Exploring the interface between a minibinder and Csm2

The target was the CRISPR system Cms protein Csm2, from Bacillota: MKTINETNYVDKAEKAIRSLRDKAEQQRKGRGELKIVTTSKIRNLLAMTADIYNQVLRCQKDSLDEKLKGRMEYLRVRFMYECGRDDKDKLVTNFVNEAQILDVLKEINGSKKNYILFSRYMEALIAFHKYYGGKD

The starting design was a 78-residue minibinder: SKAMLRAQIAALEQELDALFPEDEEVFDEGVAKMQAVAGDKKKLAAIKKETDAKLDEIDEKADIADRAIDKKEEKLAQ

The site was a mostly helical face of Csm2, where Ala47, Met48, Tyr74 and Tyr81 offered surface to pack against amid the positive charges of Lys41, Arg43, Arg78 and Arg85. The binder met it with two helices, the first carrying Phe20, Asp23 and Phe27, the second a run of aspartates. Every structure and outcome here was predicted by computer, not measured. Each step was compared with the parent sequence, the best design up to then, and its swaps were dropped unless noted.

The first step swapped the binder's Phe27 to Lys and Asp66 to Glu. Phe27 had rested against the target's Tyr74, Arg78 and Tyr81, while Asp66 paired with its Arg43. The variant was predicted to bind far less tightly than the parent sequence, and no reliable complex emerged. Trading a ring for a positive charge beside an arginine may have been costly.

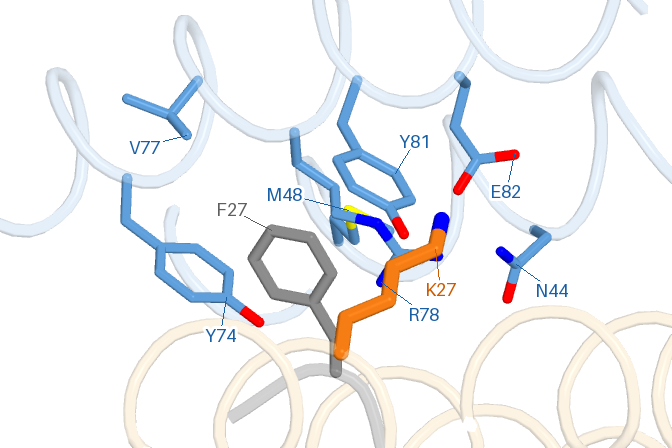
Binder Phe27 to Lys, overlaid on the parent pose near target Tyr74, Arg78 and Tyr81, with the old side chain gray, the new orange and target residues blue. Only one of the repeated predictions is pictured each time, with dashes for its possible hydrogen bonds; a bond that most other predictions lack is treated as absent in the text.

Next came Phe27 to Gln, at the same tyrosine-lined spot, and Lys72 to Arg, which had no lasting target contact. Calculations indicated that the pair strongly disfavored complex formation, leaving the binder's placement uncertain. Glutamine is neutral, so the missing ring, beyond any charge effect, was a likely problem.

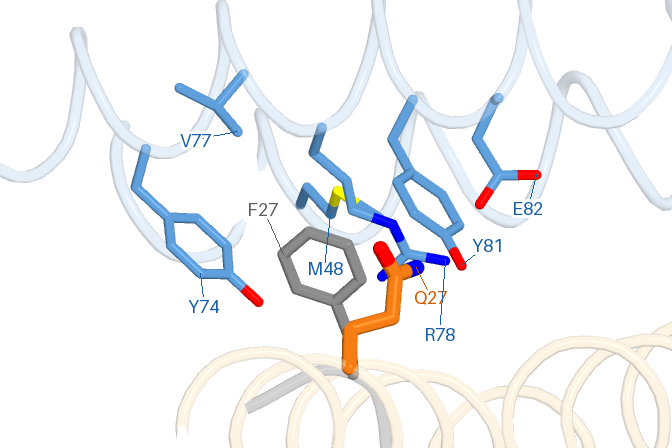
Binder Phe27 to Gln, overlaid on the parent pose near target Tyr74, Arg78 and Tyr81.

Step three combined Phe20 to Trp, Ala62 to Glu and Glu73 to Arg. These had, respectively, packed against the target's Ala47, Met48 and Asp51, grazed its Ser40 and paired with its Lys130. Predicted binding stayed about level. Trp20 kept only Met48, Glu62 hydrogen-bonded to the target's Asn44, and the Lys130 salt bridge vanished. Gains and losses may have cancelled.

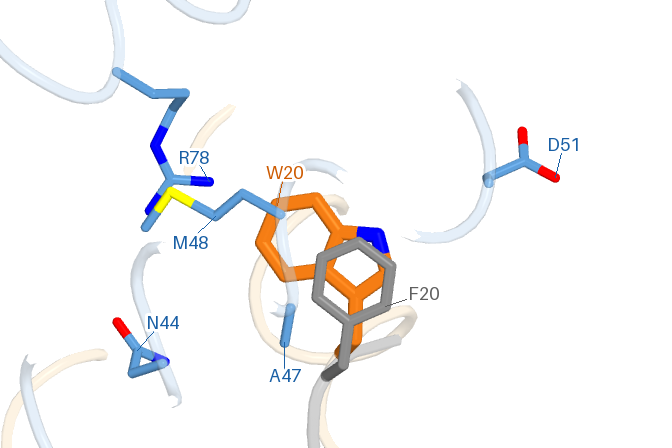
Binder Phe20 to Trp beside target Ala47, Met48 and Asp51.

Phe20 to Val then shrank the side chain over the target's Ala47 and Met48, while Leu55 to Glu replaced one lying along its Arg85. Scoring suggested much poorer binding, with no dependable pose. Both swaps removed greasy surface, and either could have been responsible.

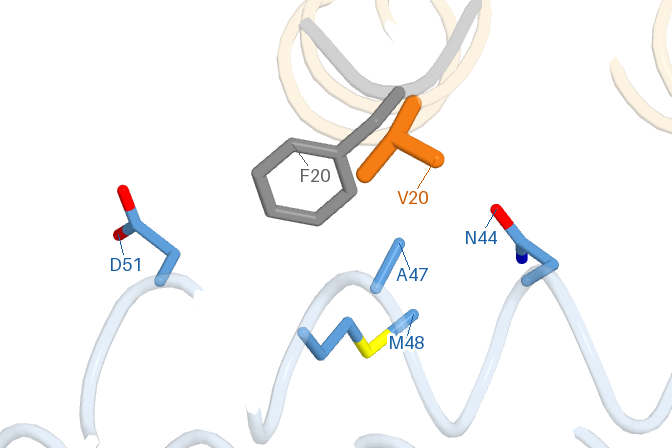
Binder Phe20 to Val, overlaid on the parent pose near target Ala47 and Met48.

Step five made Asp59 to Tyr, Lys71 to Glu and Glu73 to Lys. Asp59 had bridged the target's Lys41 and Arg85, close to its like-charged Glu82; binder Lys71 had no steady partner, and Glu73 paired with target Lys130. This variant was expected to bind less tightly. Tyr59 hydrogen-bonded to Glu82 and packed against Lys41 and Asn44, which apparently did not repay the lost salt bridges.

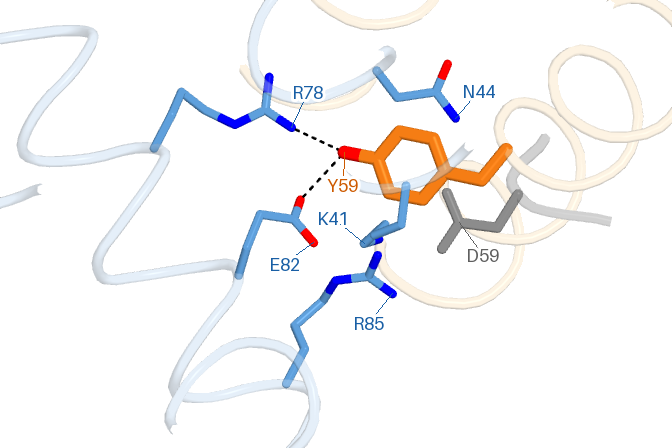
Binder Asp59 to Tyr among target Lys41, Glu82 and Arg85.

Asp52 to Gly came with Lys71 to Arg, away from the contacts. Asp52 had hydrogen-bonded to the target's Tyr81 and leaned on its Arg85. By calculation, complex formation was heavily disfavored. Gly52 hardly reached either residue, and glycine may also have loosened the helix.

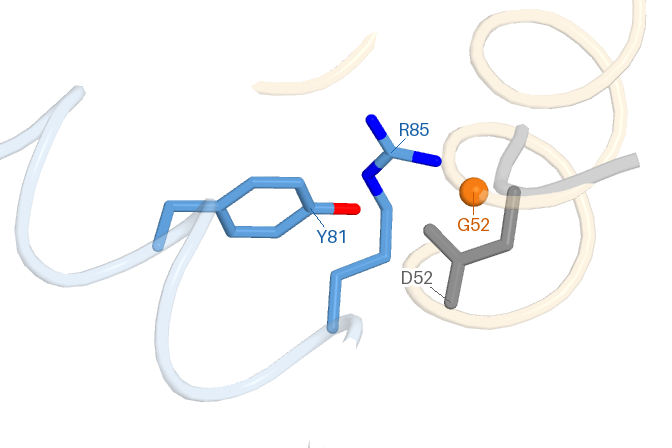
Binder Asp52 to Gly beside target Tyr81 and Arg85.

Step seven swapped Val31 to Ile and Glu74 to Lys, neither of which had touched the target consistently. Predicted binding rose, and this became the parent sequence. Ile31 brushed the target's Tyr74, and the binder's Lys74 brushed its Gly134. Binder Asp28 and Met34 now packed against target Tyr74 and Tyr81, respectively, though Glu24 lost a salt bridge to target Arg71. A snugger fit around the tyrosines was plausible, but neither swap could be credited alone.

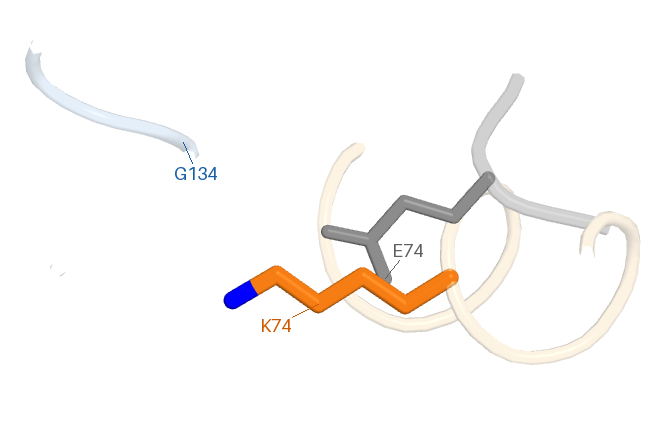
Binder Glu74 to Lys near target Gly134.

Asp23 to Glu and Asp28 to Ile followed. Asp23 had held the target's Asn44 and Arg78, and Asp28 hydrogen-bonded to its Tyr74. Scoring pointed to far poorer binding. Glu23 kept Arg78 but lost Asn44 and approached the target's negative Glu82, while Ile28 gave up the hydrogen bond. Side-chain length seemed to matter as well as charge.

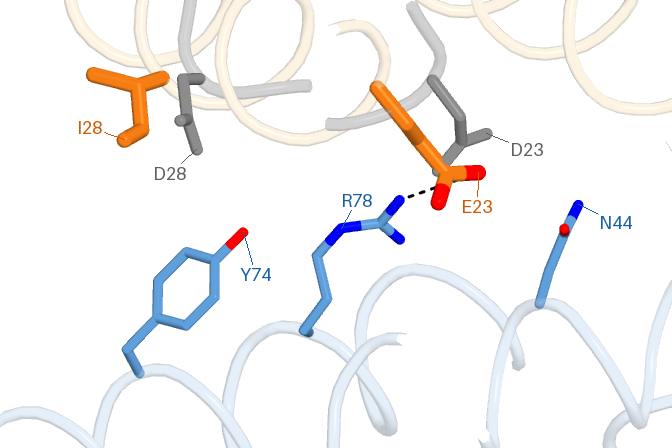
Binder Asp23 to Glu and Asp28 to Ile near target Asn44, Tyr74 and Arg78.

Step nine made Phe20 to Ala, Asp52 to Trp and Asp59 to Trp. Phe20 had covered the target's Asn44 and Ala47, while the aspartates held its Tyr81, Lys41 and Arg85. Predicted binding was far weaker than the parent's. The binder adopted a different pose, with both tryptophans against Tyr81, probably because so many original anchors were gone.

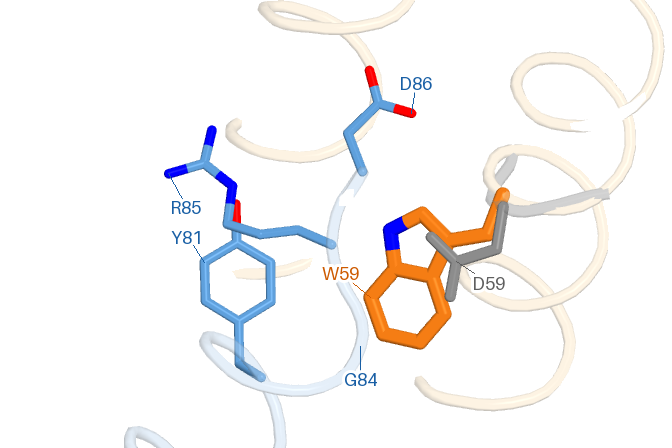
Binder Asp59 to Trp near target Tyr81, Gly84 and Arg85, with the old binder overlaid on the new pose.

Met34 to Trp enlarged a residue resting on the target's Tyr81, and Asp59 to Gln neutralized the partner of its Lys41 and Arg85. Calculations indicated that this strongly disfavored the complex, and no convincing pose formed. Crowding, lost charge pairing or both could have explained it.

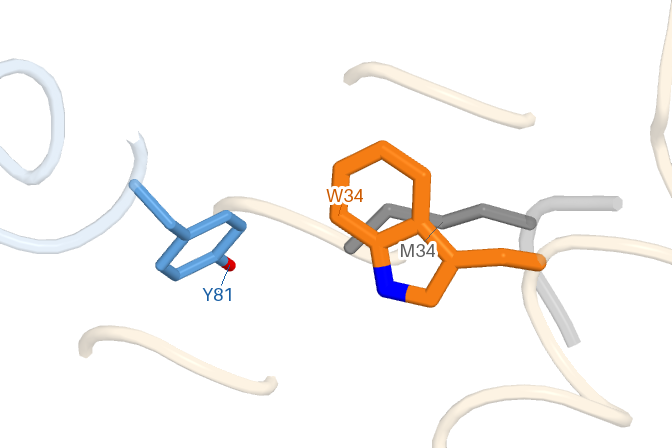
Binder Met34 to Trp, overlaid on the parent pose beside target Tyr81.

Step eleven combined Phe20 to Met, Phe27 to Leu and Asp59 to Gln, replacing the rings over the target's Ala47 and tyrosines and the charge by its Lys41 and Arg85. Modelled binding dropped sharply. Met20 still reached Ala47, but Leu27 lost Tyr74, and Gln59 hydrogen-bonded to target Ser40 with no salt bridge. Keeping the first two positions hydrophobic was not enough in this combination.

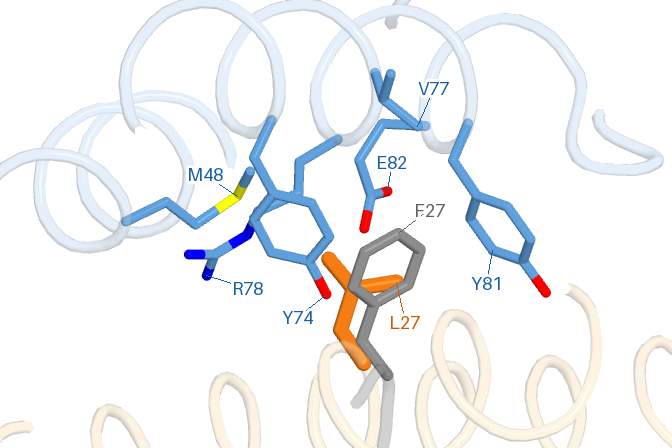
Binder Phe27 to Leu among target Met48, Tyr74, Arg78 and Tyr81.

Asp23 to Asn, Met34 to Phe and Asp56 to Tyr came next. The aspartates had paired with the target's Arg78 and Arg85, respectively, and Met34 touched its Tyr81. Scoring suggested poorer binding. Asn23 held target Asn44 and Phe34 stayed on Tyr81, but both arginine pairings disappeared, the likeliest cost.

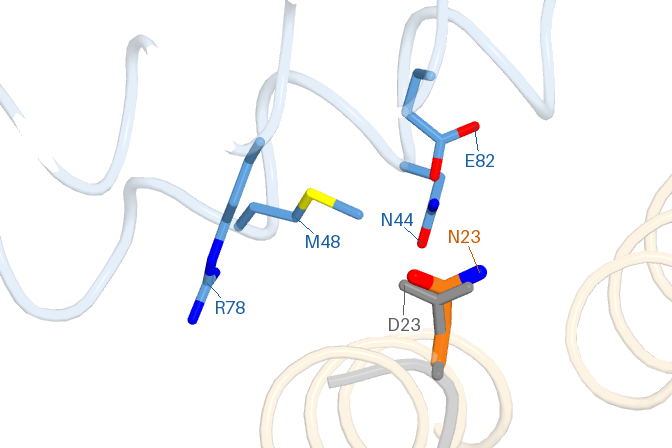
Binder Asp23 to Asn near target Asn44 and Arg78.

Step thirteen made Asp23 to Lys, Ala62 to Leu and Asp63 to Ser. Asp23 had engaged the target's Asn44 and Arg78, Ala62 skimmed its Ser40, and Asp63 hydrogen-bonded to its Thr38 and Ser40. The variant was predicted to bind less tightly. Lys23 found target Glu82 but sat near Lys41 and Arg85, where repulsion may have offset the gain. Leu62 and Ser63 made only glancing contacts.

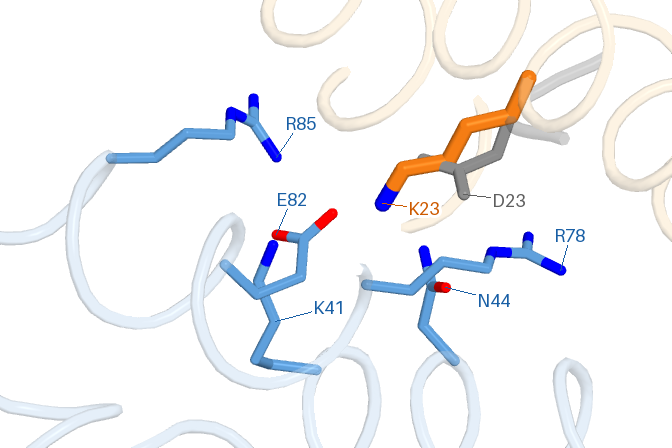
Binder Asp23 to Lys among target Lys41, Arg78, Glu82 and Arg85.

Thr51 to Glu, Leu55 to Glu and Asp70 to Gln altered the second helix. Leu55 had lain along the target's Arg85, while the others just reached its Tyr81 and Lys130. Complex formation was computed to be strongly disfavored, with no trustworthy pose. As in step four, a negative charge seemed a poor substitute for leucine's packing, even beside an arginine.

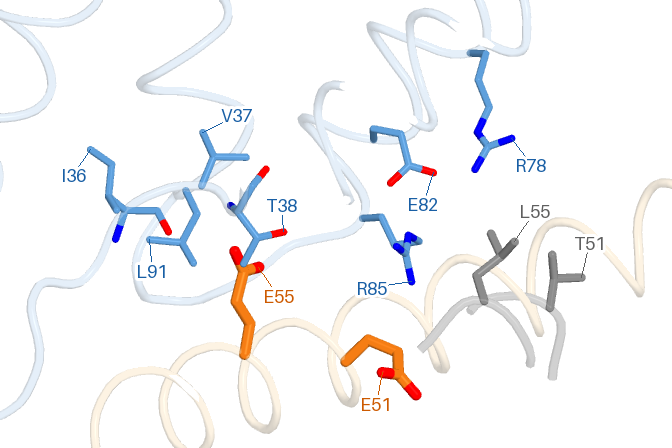
Binder Leu55 to Glu and Thr51 to Glu, overlaid on the parent pose near target Arg78, Glu82 and Arg85.

Step fifteen swapped Ala10 to Asp, outside the interface, and Met34 to Ile, which had touched the target's Tyr81. Predicted binding held roughly level. Neither new residue kept a steady target contact, suggesting that Met34's was dispensable.

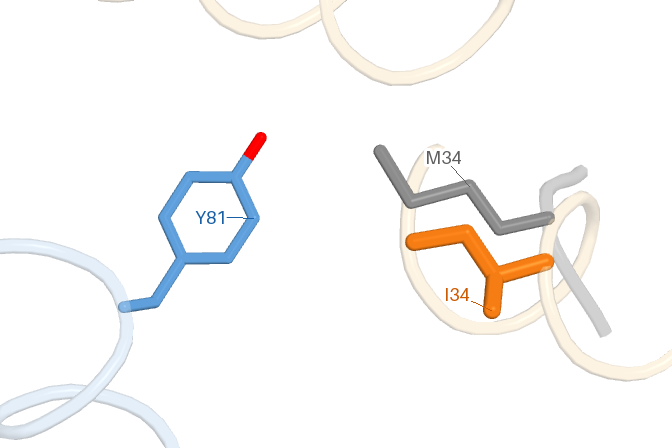
Binder Met34 to Ile near target Tyr81.

Phe27 to Trp came with Asp66 to Gln and Glu73 to His. Phe27 had sat against the target's Tyr74, Arg78 and Tyr81, and the acids paired with its Arg43 and Lys130, respectively. Scoring suggested better binding, and all three swaps entered the parent sequence. Trp27 retained the packing, reached target Val77 and hydrogen-bonded to Tyr74, as its broader, nitrogen-bearing ring allows. Gln66 hydrogen-bonded to Arg43, which also gained the binder's Glu13, Leu16 and Asp17 as partners. These gains probably outweighed the contacts lost at binder positions 28, 63 and 73, though no swap was tested alone.

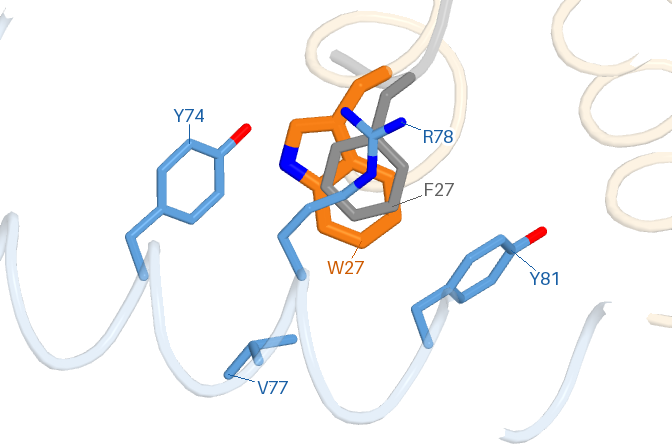
Binder Phe27 to Trp against target Tyr74, Val77, Arg78 and Tyr81.

Step seventeen made Thr51 to Asn and Ala62 to Val, at residues that had only grazed the target's Tyr81 and Ser40. The variant was expected to bind far less tightly. Asn51 hydrogen-bonded to Tyr81, but binder Leu16 and Asp17 let go of target Arg43, and Ile31 left target Tyr74. The contacts at the swapped positions did not explain so large a loss.

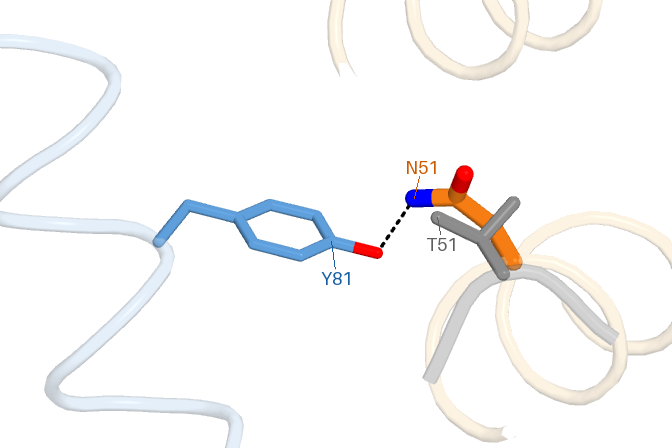
Binder Thr51 to Asn beside target Tyr81.

Leu16 to Glu and Leu55 to Phe replaced leucines packed against the target's Arg43 and Arg85, respectively. Calculations indicated that the complex was greatly disfavored, and its geometry was unresolved. Position 55 may have needed leucine's shape as well as its greasiness, though Glu16 could also have been responsible.

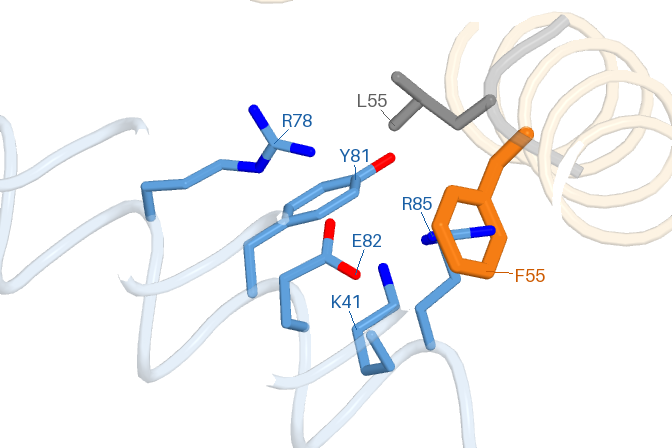
Binder Leu55 to Phe, overlaid on the parent pose near target Tyr81, Glu82 and Arg85.

Step nineteen combined Trp27 to Leu, Lys48 to Trp and Asp63 to His. Trp27 had spanned the target's tyrosines, Lys48 rested on its Tyr81, and Asp63 lightly touched its Thr38 and Ser40. Predicted binding fell steeply. The pose changed: Leu27 moved to target Gly70, Arg71 and Tyr74, Trp48 lay against Arg78, Tyr81, Glu82 and Arg85, and His63 had no steady partner. The new tryptophan may have competed for surface the old one had covered.

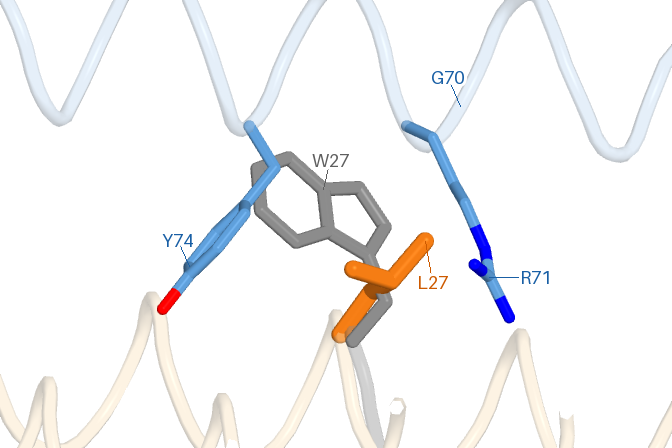
Binder Trp27 to Leu near target Gly70, Arg71 and Tyr74, with the old binder overlaid on the new pose.

The best design came from step sixteen, carrying Phe27 to Trp, Val31 to Ile, Asp66 to Gln, Glu73 to His and Glu74 to Lys. It was predicted to bind far better than the start, with a confidently modelled interface in which the binder's Lys74 also paired with the target's Asp136.

Its sequence was: SKAMLRAQIAALEQELDALFPEDEEVWDEGIAKMQAVAGDKKKLAAIKKETDAKLDEIDEKADIAQRAIDKKHKKLAQ

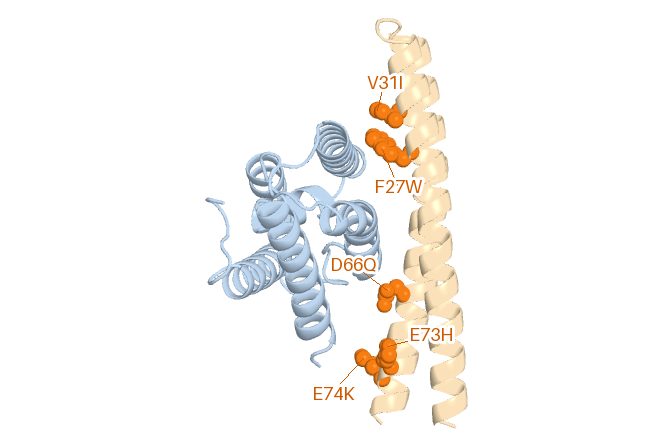
The final complex, with the target pale blue, the binder pale orange and side chains that differ from the start shown as orange spheres.

Because swaps came in groups, the lessons were inferences. The predictions favored a large aromatic at binder position 27, tryptophan in the best design, against the target's Tyr74, Val77, Arg78 and Tyr81, and another ring at position 20 near its Ala47 and Met48. They favored leucine at 55 along target Arg85, and aspartates at 23 for Arg78, 52 for Tyr81, 56 for Arg85, and 59 for Lys41 and Arg85. Target Arg43 accommodated a mix of acidic, greasy and polar partners from binder positions 13, 16, 17 and 66, while position 73 could give up its salt bridge. The predictions argued against removing either ring, replacing Leu55 with a charged or bulkier residue, and neutralizing, reversing or lengthening the central aspartates.